Client: The target is the outer membrane lipoprotein omp10 homolog from Pseudomonadota.

Target sequence: MKPFAILTLLATAAALASCQSQPRELRPMSSAPQATGVEGSWVDPNGIVSTFAGGTFSTRTTDTNQLLASGNYVNVSPTLVEINMTSLVRNTQSKVNCALATPAQLNCTTDSGAQFSLARRG

Starting minibinder: NDEEEEKRREFMRDMRAYFKREFRKVLKKAAKEGKGLDEEEKAELVAELLSQFMKDFMAAMMLDMILSQ

In silico complex, binder last:
């Protein structure tokens, strides 16, 4: 019993140090990739943050949190999403296809063939 | 050609309208937050608000240009 008590204390200390005992409420289909494709926040070098959550897409400025565009996304595959958004700058509609090049990098292509990349925030 | 030039004029018109709309918010915020400040504090507030505004405007213009290529 003493060896197990020592191991328990070590595990407890690691949990306190991490502050990351988050409940992973949904593991079944996304068990391999934790970030599960595009969910979360992504940044570009121009000061824009894009957020994917629950089928909803939005893009905001990083400092003032100004909403620049919003819309919806669907997963075409585990690594590919199609985004339909409305830009609030000019009230224009755009379709953008983004692929996960890595769990932390999205490579995107617009309808007109323009390409850009996003990095996962963090 | 004439269609491309018209699209450029519409873009510039729309971006100018966007600039005016968002800049009026900056002016309202500066007036509200500037109450009770001395002249140096007001200048610092306005300088910070303008800096934030220009950064956001550039980001918005870049986004719209990328999406509309």
């Amino acid at each position: 019993m003493k060896p197990f008590a020592i191991l328990t204390l070590l595990a407890t200390a690691a949990a306190l140090a991490s502050c990351q005992s988050q409940p992973r409420e949904l593991r079944p289909m996304s068990s391999a990739p934790q970030a599960t494709g595009v969910e979360g926040s992504w940044v570009d070098p121009n000061g824009i943050v894009s957020t994917f959550a629950g089928g909803t897409f939005s893009t905001r400025t990083t400092d003032t949190n100004q909403l620049l565009a919003s819309g919806n996304y669907v997963n075409v595959s585990p690594t590919l999403v199609e985004i339909n958004m409305t830009s609030l700058v000019r009230n224009t509609q755009s379709k953008v296809n983004c692929a996960l090049a890595t769990p932390a990098q999205l490579n995107c292509t617009t309808d007109s063939g323009a390409q850009f990349s996003l990095a996962r925030r963090g | 050609n004439d269609e491309e030039e018209e699209k450029r004029r519409e873009f510039m018109r729309d971006m100018r309208a966007y600039f005016k709309r968002e800049f009026r918010k900056v002016l309202k915020k500066a007036a509200k937050e500037g109450k009770g400040l001395d002249e140096e504090e007001k200048a610092e507030l306005v300088a910070e608000l303008l800096s934030q505004f220009m950064k956001d405007f550039m980001a918005a213009m870049m986004l719209d240009m990328i999406l509309s290529q």

Consultant: Every structure and binding outcome here is a computed prediction, not a measurement.

Client: In the binder's first helix, Glu10 grazes target Arg90 and Asp14 forms a salt bridge with it. Gln52, in the second helix, has no steady contact. How does E10S, D14P, Q52E stack up against the starting design?

Consultant: Behind it in predicted binding, with no convincing bound pose. Proline cannot keep the salt bridge and tends to disrupt helices, so D14P is my suspect, though it isn't tested alone.

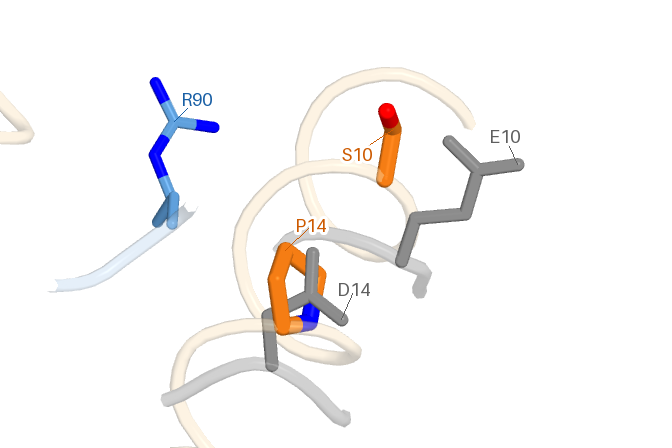
D14P and E10S near target Arg90, with old side chains gray, new ones orange and target residues blue. Only one of the repeated predictions is pictured each time, with dashes for its possible hydrogen bonds; the text goes by what most predictions agree on, which may be fewer bonds.

Client: Binder Met15 rests on target Val89 and Arg90. In the second helix, Ala60 brushes target Leu68 and Val89, and Ile66 lies against target Phe116. What outcome do you expect from M15E, A60F, I66W?

Consultant: Likely much impaired binding, and no reliable pose emerges. Glutamate puts charge at a greasy contact, while the two aromatics may be too bulky. The start remains the incumbent.

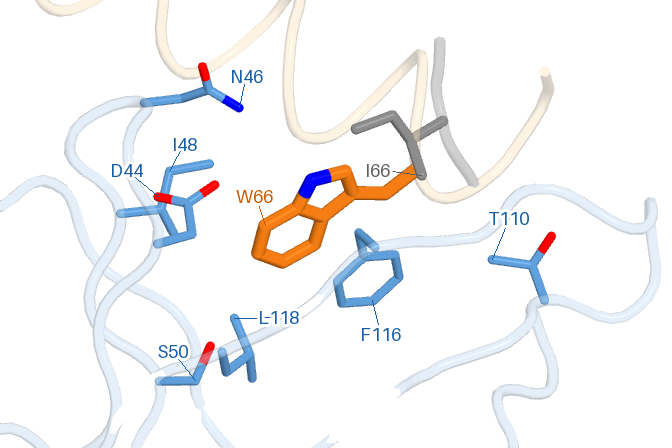
I66W with target Asn46, Ile48, Thr110 and Phe116.

Client: Binder Tyr18 hydrogen-bonds to target Gln66 and leans on Val89. Binder Asp64 sits against that valine and pairs with target Arg90. Would Y18Q, D64T, I66K outcompete the incumbent?

Consultant: No, it is predicted to lose heavily, without a dependable pose. It gives up an aromatic ring and a salt bridge and puts charge where Ile66 met target Phe116. Any of these could be responsible.

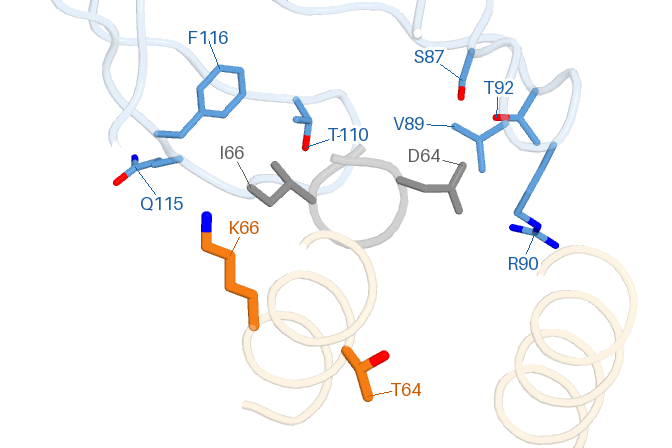
D64T and I66K overlaid on the earlier pose, near target Ser87, Val89, Arg90 and Phe116.

Client: Binder Arg21 skims target Leu88 and Val89, Ala43 has no steady partner, and Met62 just reaches target Asn46. Is it correct that R21K, A43R, M62K outperforms the incumbent?

Consultant: Correct, by a wide predicted margin, and all three carry forward. Lys62 settles against target Asn46, while Lys21 and Arg43 make no lasting contact. Lysine may suit that polar loop, but no single mutation can take the credit.

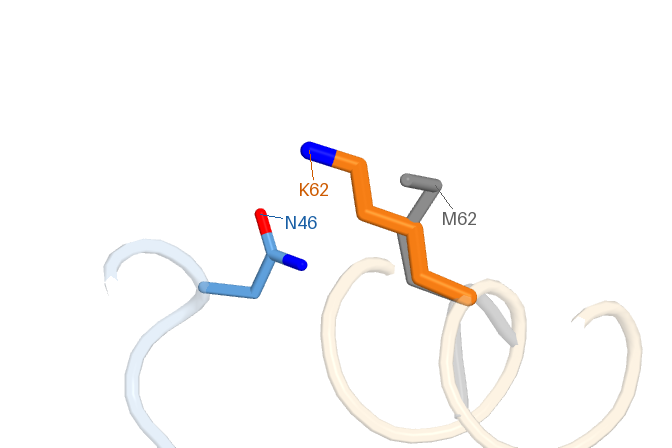
M62K beside target Asn46.

Client: Asn1, at the binder's tip, makes no steady target contact. How would binding shift with N1S?

Consultant: It is predicted to strengthen, so Ser1 joins the incumbent. Serine has no steady partner either, so the contacts don't explain the gain.

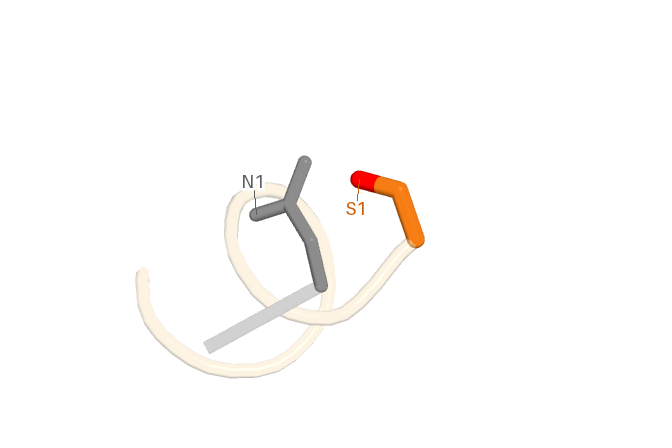
N1S, with no target residue close enough to draw.

Client: Binder Asp64 now hydrogen-bonds to target Ser87 and nestles against Val89 and Arg90. How does D64N stack up?

Consultant: Ahead in predicted binding, and it becomes the incumbent. Asn64 keeps those contacts, although binder Ser68 loses a hydrogen bond to target Arg90. Perhaps a neutral amide is easier to tuck beside the valine than a carboxylate, which holds water more tightly.

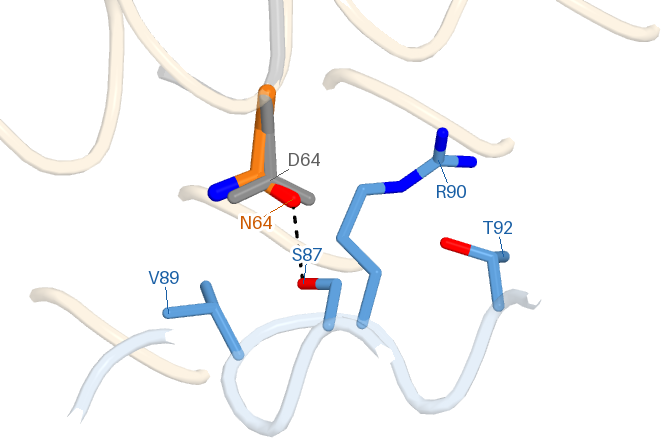
D64N with target Ser87, Val89, Arg90 and Thr92.

Client: Binder Phe11 lies along target Arg90, Glu22 hydrogen-bonds to target Gln66, and Ala60 now sits on target Leu68. What is the expected outcome of F11Q, E22H, A60D?

Consultant: Likely far weaker binding, with no trustworthy pose. Aspartate against leucine looks costly, but losing the phenyl ring or the glutamate's hydrogen bond could also matter.

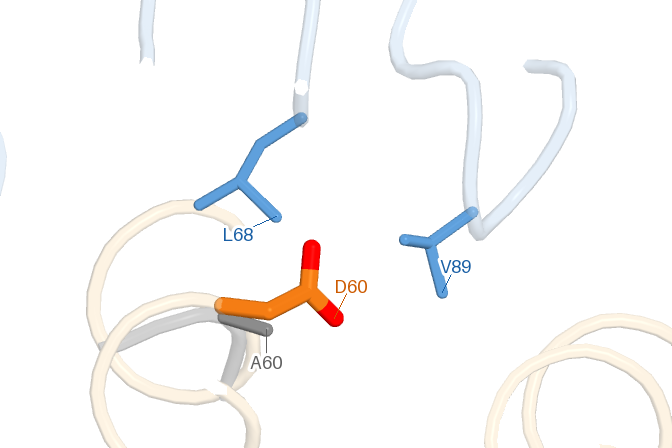
A60D near target Leu68 and Val89.

Client: Take binder Tyr18 alone, with its contacts to target Gln66 and Val89. Would Y18D outcompete the incumbent?

Consultant: No, it is expected to lose badly, and the pose becomes uncertain. Tyrosine offers a ring for the valine and a hydroxyl for the glutamine. Short, charged aspartate probably cannot do either job.

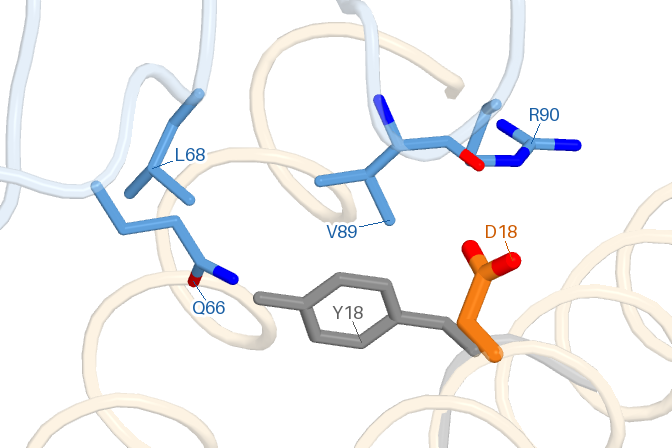
Y18D overlaid on the earlier pose, with target Gln66, Leu68, Val89 and Arg90.

Client: Binder Asp14 pairs with target Arg90 and Asn64 bonds to target Ser87. Binder Ala59 lightly touches target Asn46, Gly47, Ile48, Thr61 and Leu68. Is it correct that D14Q, A59L, N64V outperforms the incumbent?

Consultant: Incorrect; it falls far short in the predictions and finds no clear pose. Glutamine cannot form the salt bridge, valine lacks a hydrogen-bonding side chain, and leucine may crowd a confined spot. Their effects can't be separated.

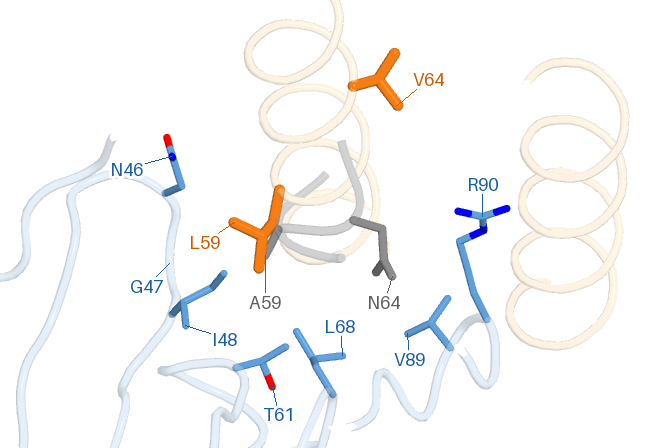
A59L and N64V overlaid on the earlier pose, near target Ile48, Thr61, Leu68, Val89 and Arg90.

Client: Binder Ser68, ending the second helix, only grazes target Arg90. How would binding shift with S68D?

Consultant: It would likely weaken, even though Asp68 gains a salt bridge to that arginine. The contacts don't account for this, although negative charge is generally unfavorable at a helix's C-terminal end.

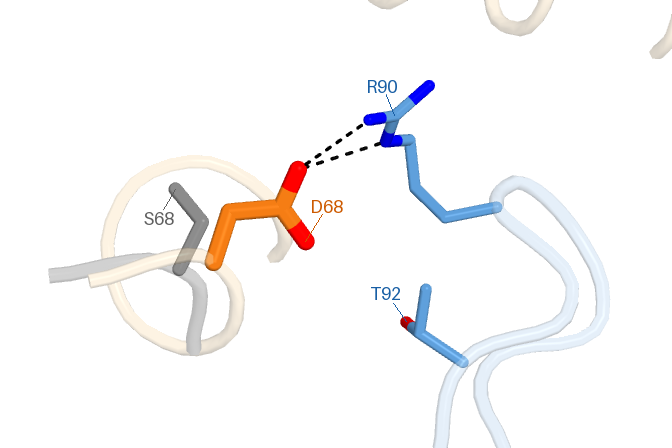
S68D with target Arg90 and Thr92.

Client: The binder's terminal Gln69 brushes target Ser112. How does Q69D stack up?

Consultant: Roughly level in predicted binding, so Gln69 stays. Aspartate makes the same faint contact, suggesting that this end contributes little.

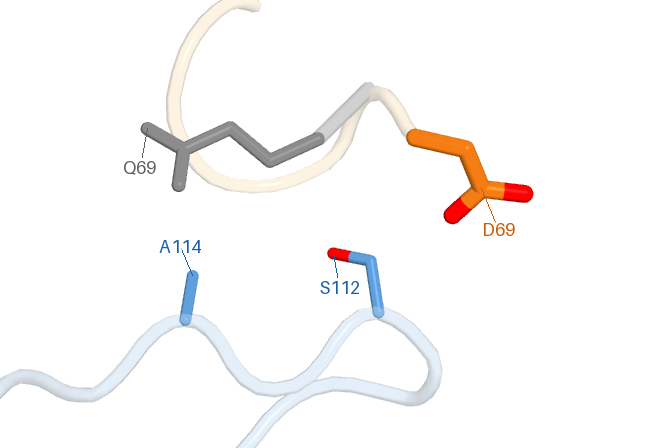
Q69D near target Ser112 and Ala114.

Client: Binder Phe11 rests on target Arg90, Asn64 sits among target Ser87, Val89 and Arg90, and Gln69 is beside target Ser112. What do you expect from F11H, N64Y, Q69F?

Consultant: Likely severely impaired binding, with no settled pose. Tyrosine may not fit the asparagine's space, and histidine offers the arginine a smaller, more polar ring. Neither is isolated from Q69F.

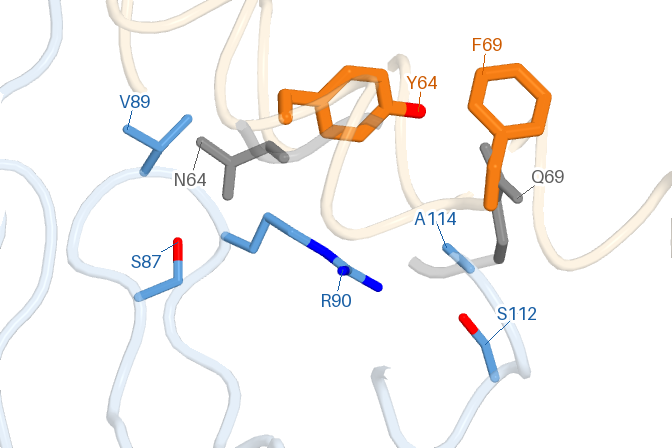
N64Y and Q69F near target Ser87, Val89, Arg90, Ser112 and Ala114.

Client: Would Q69M, replacing that light touch on target Ser112, outcompete the incumbent?

Consultant: Plausibly not; they are predicted to be evenly matched, and the incumbent stands. Met69 makes a backbone hydrogen bond to target Ser112 and lies on Ala114. Contacts from a presumably mobile chain end may be worth little.

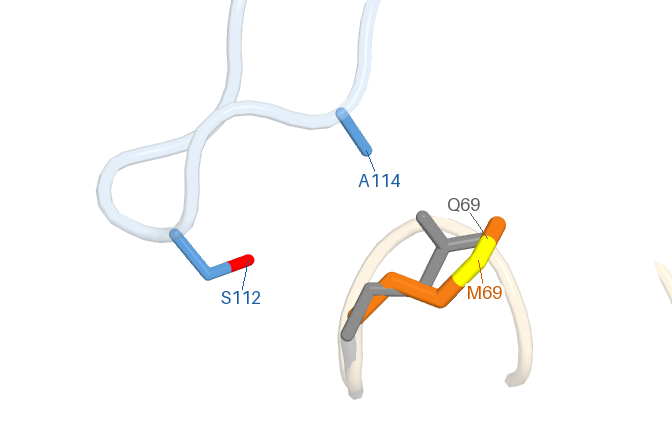
Q69M with target Ser112 and Ala114.

Client: Binder Leu63, in the second helix, sits against Ile48 and Leu68 on the target's strands. Is it correct that L63T outperforms the incumbent?

Consultant: Incorrect; its predicted binding is much weaker. Thr63 scarcely reaches target Ile48 and loses Leu68. This hydrophobic patch apparently needs a longer, nonpolar side chain.

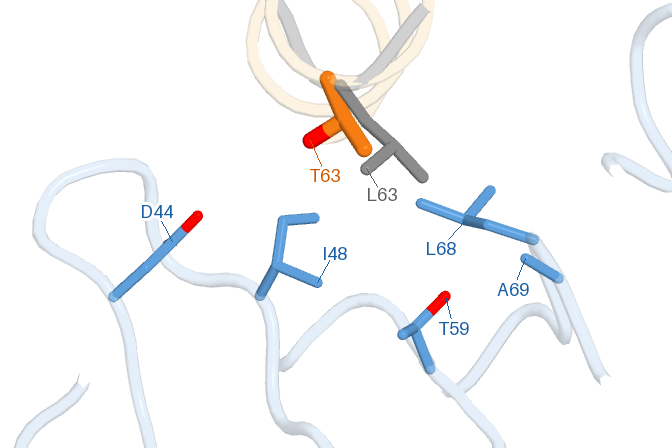
L63T with target Ile48, Thr59, Leu68 and Ala69.

Client: Binder Arg43 has no steady contact, Lys62 meets target Asn46, and Asn64 bonds to target Ser87. How would binding shift with R43A, K62M, N64D, which restores three starting residues?

Consultant: It would likely weaken sharply. Yet Met62 and Asp64 keep the same partners, and binder Lys55 gains contact with target Asp63, so contacts explain little. Returning to Asp64 probably contributes. The variant also sheds two positive charges and adds a negative one, which may matter.

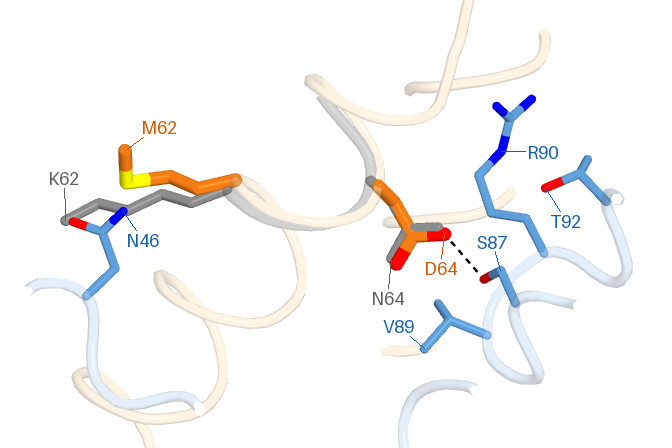
N64D and K62M with target Asn46, Ser87, Val89 and Arg90.

Client: Binder Phe11 covers target Arg90, Leu63 covers target Ile48 and Leu68, and Ile66 meets target Phe116. How does F11L, L63D, I66V stack up?

Consultant: Far behind in the predictions, with no credible pose. Given the threonine result, a short, charged residue at binder position 63 is the likeliest cause, though the other mutations also shrink contacting side chains.

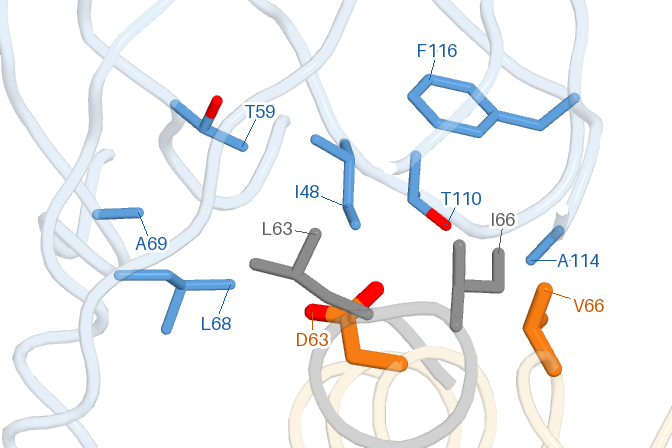
L63D and I66V overlaid on the earlier pose, near target Ile48, Leu68 and Phe116.

Client: Binder Leu67 lies across target Met85 and Ser94, both in strands. What is the expected outcome of L67G?

Consultant: Likely greatly impaired binding. Gly67 keeps only a faint contact with target Ser94. Removing the side chain probably uncovers the methionine, and glycine may also loosen the helix.

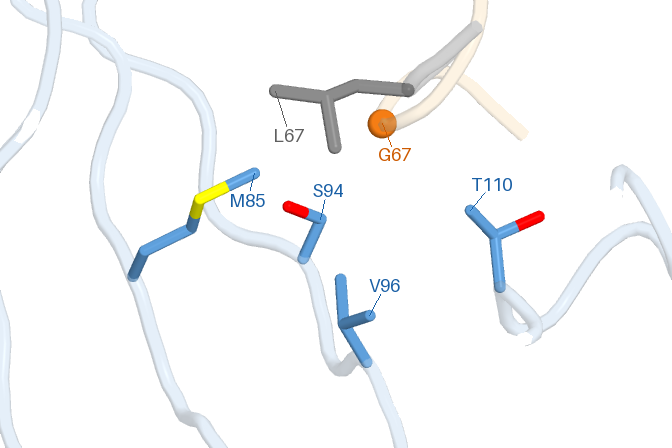
L67G with target Met85, Ser94, Val96 and Thr110.

Client: Binder Glu4 has no steady partner, Gln52 now rests on target Thr64, and Asn64 contacts target Ser87, Val89 and Arg90. Would E4D, Q52K, N64E outcompete the incumbent?

Consultant: No, it is predicted to lose. Asp4 has no steady contact, Lys52 shifts to target Asp63, and Glu64 keeps the asparagine's partners. Binder Asp56 gains hydrogen bonds to target Thr61 and the Thr64 backbone, but approaches the like-charged Asp63. That repulsion, or renewed charge at binder position 64, could be responsible.

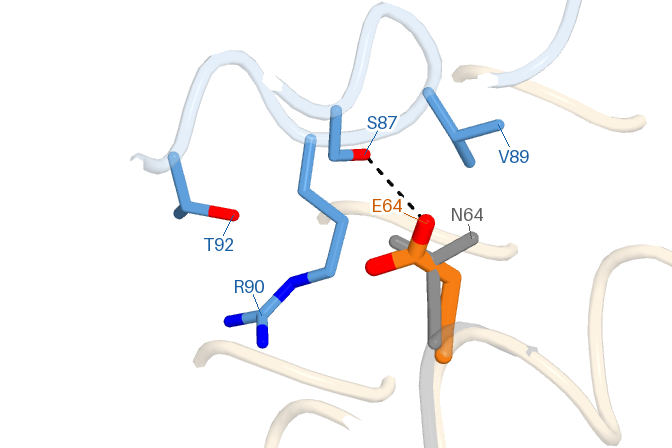
N64E with target Ser87, Val89, Arg90 and Thr92.

Client: Which design comes out best overall?

Consultant: The one carrying N1S, R21K, A43R, M62K and D64N. It is predicted to bind far better than the start, through a confidently modelled interface.

Final sequence: SDEEEEKRREFMRDMRAYFKKEFRKVLKKAAKEGKGLDEEEKRELVAELLSQFMKDFMAAMKLNMILSQ

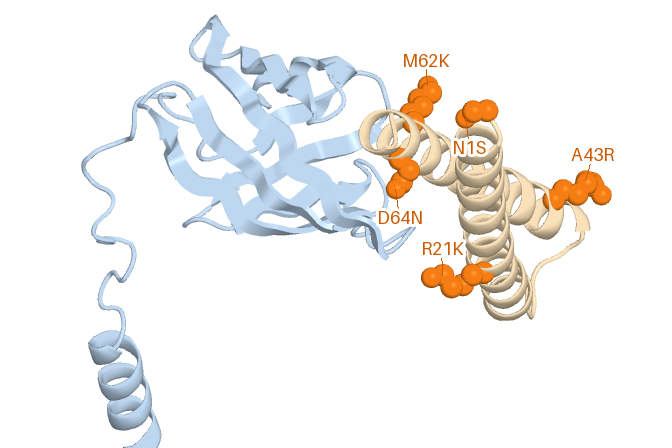
The final complex, with the target pale blue, the binder pale orange and the changed side chains as orange spheres.

Client: What does this target want from a binder?

Consultant: The predictions favor large hydrophobic side chains on its strands: binder Leu63 on target Ile48 and Leu68, and binder Leu67 on target Met85 and Ser94. They also favor Tyr18 bridging target Gln66 and Val89, and a neutral amide at binder position 64 beside target Ser87. Single mutations support each of these.

The remaining evidence comes from combinations. It favors keeping binder Phe11, Asp14 and Met15 around target Arg90, Glu22 by target Gln66, Ile66 on target Phe116, and small alanines at binder positions 59 and 60. Lys21, Arg43 and Lys62 are favored as a group, while the binder's last residue accepts aspartate or methionine.

The predictions argue against shrinking the leucines, putting charge on hydrophobic contacts, crowding the alanine sites, and placing proline or glycine in the contacting helices. An added acid near target Arg90 is not favored either: the extra salt bridge from binder position 68 comes with weaker predicted binding.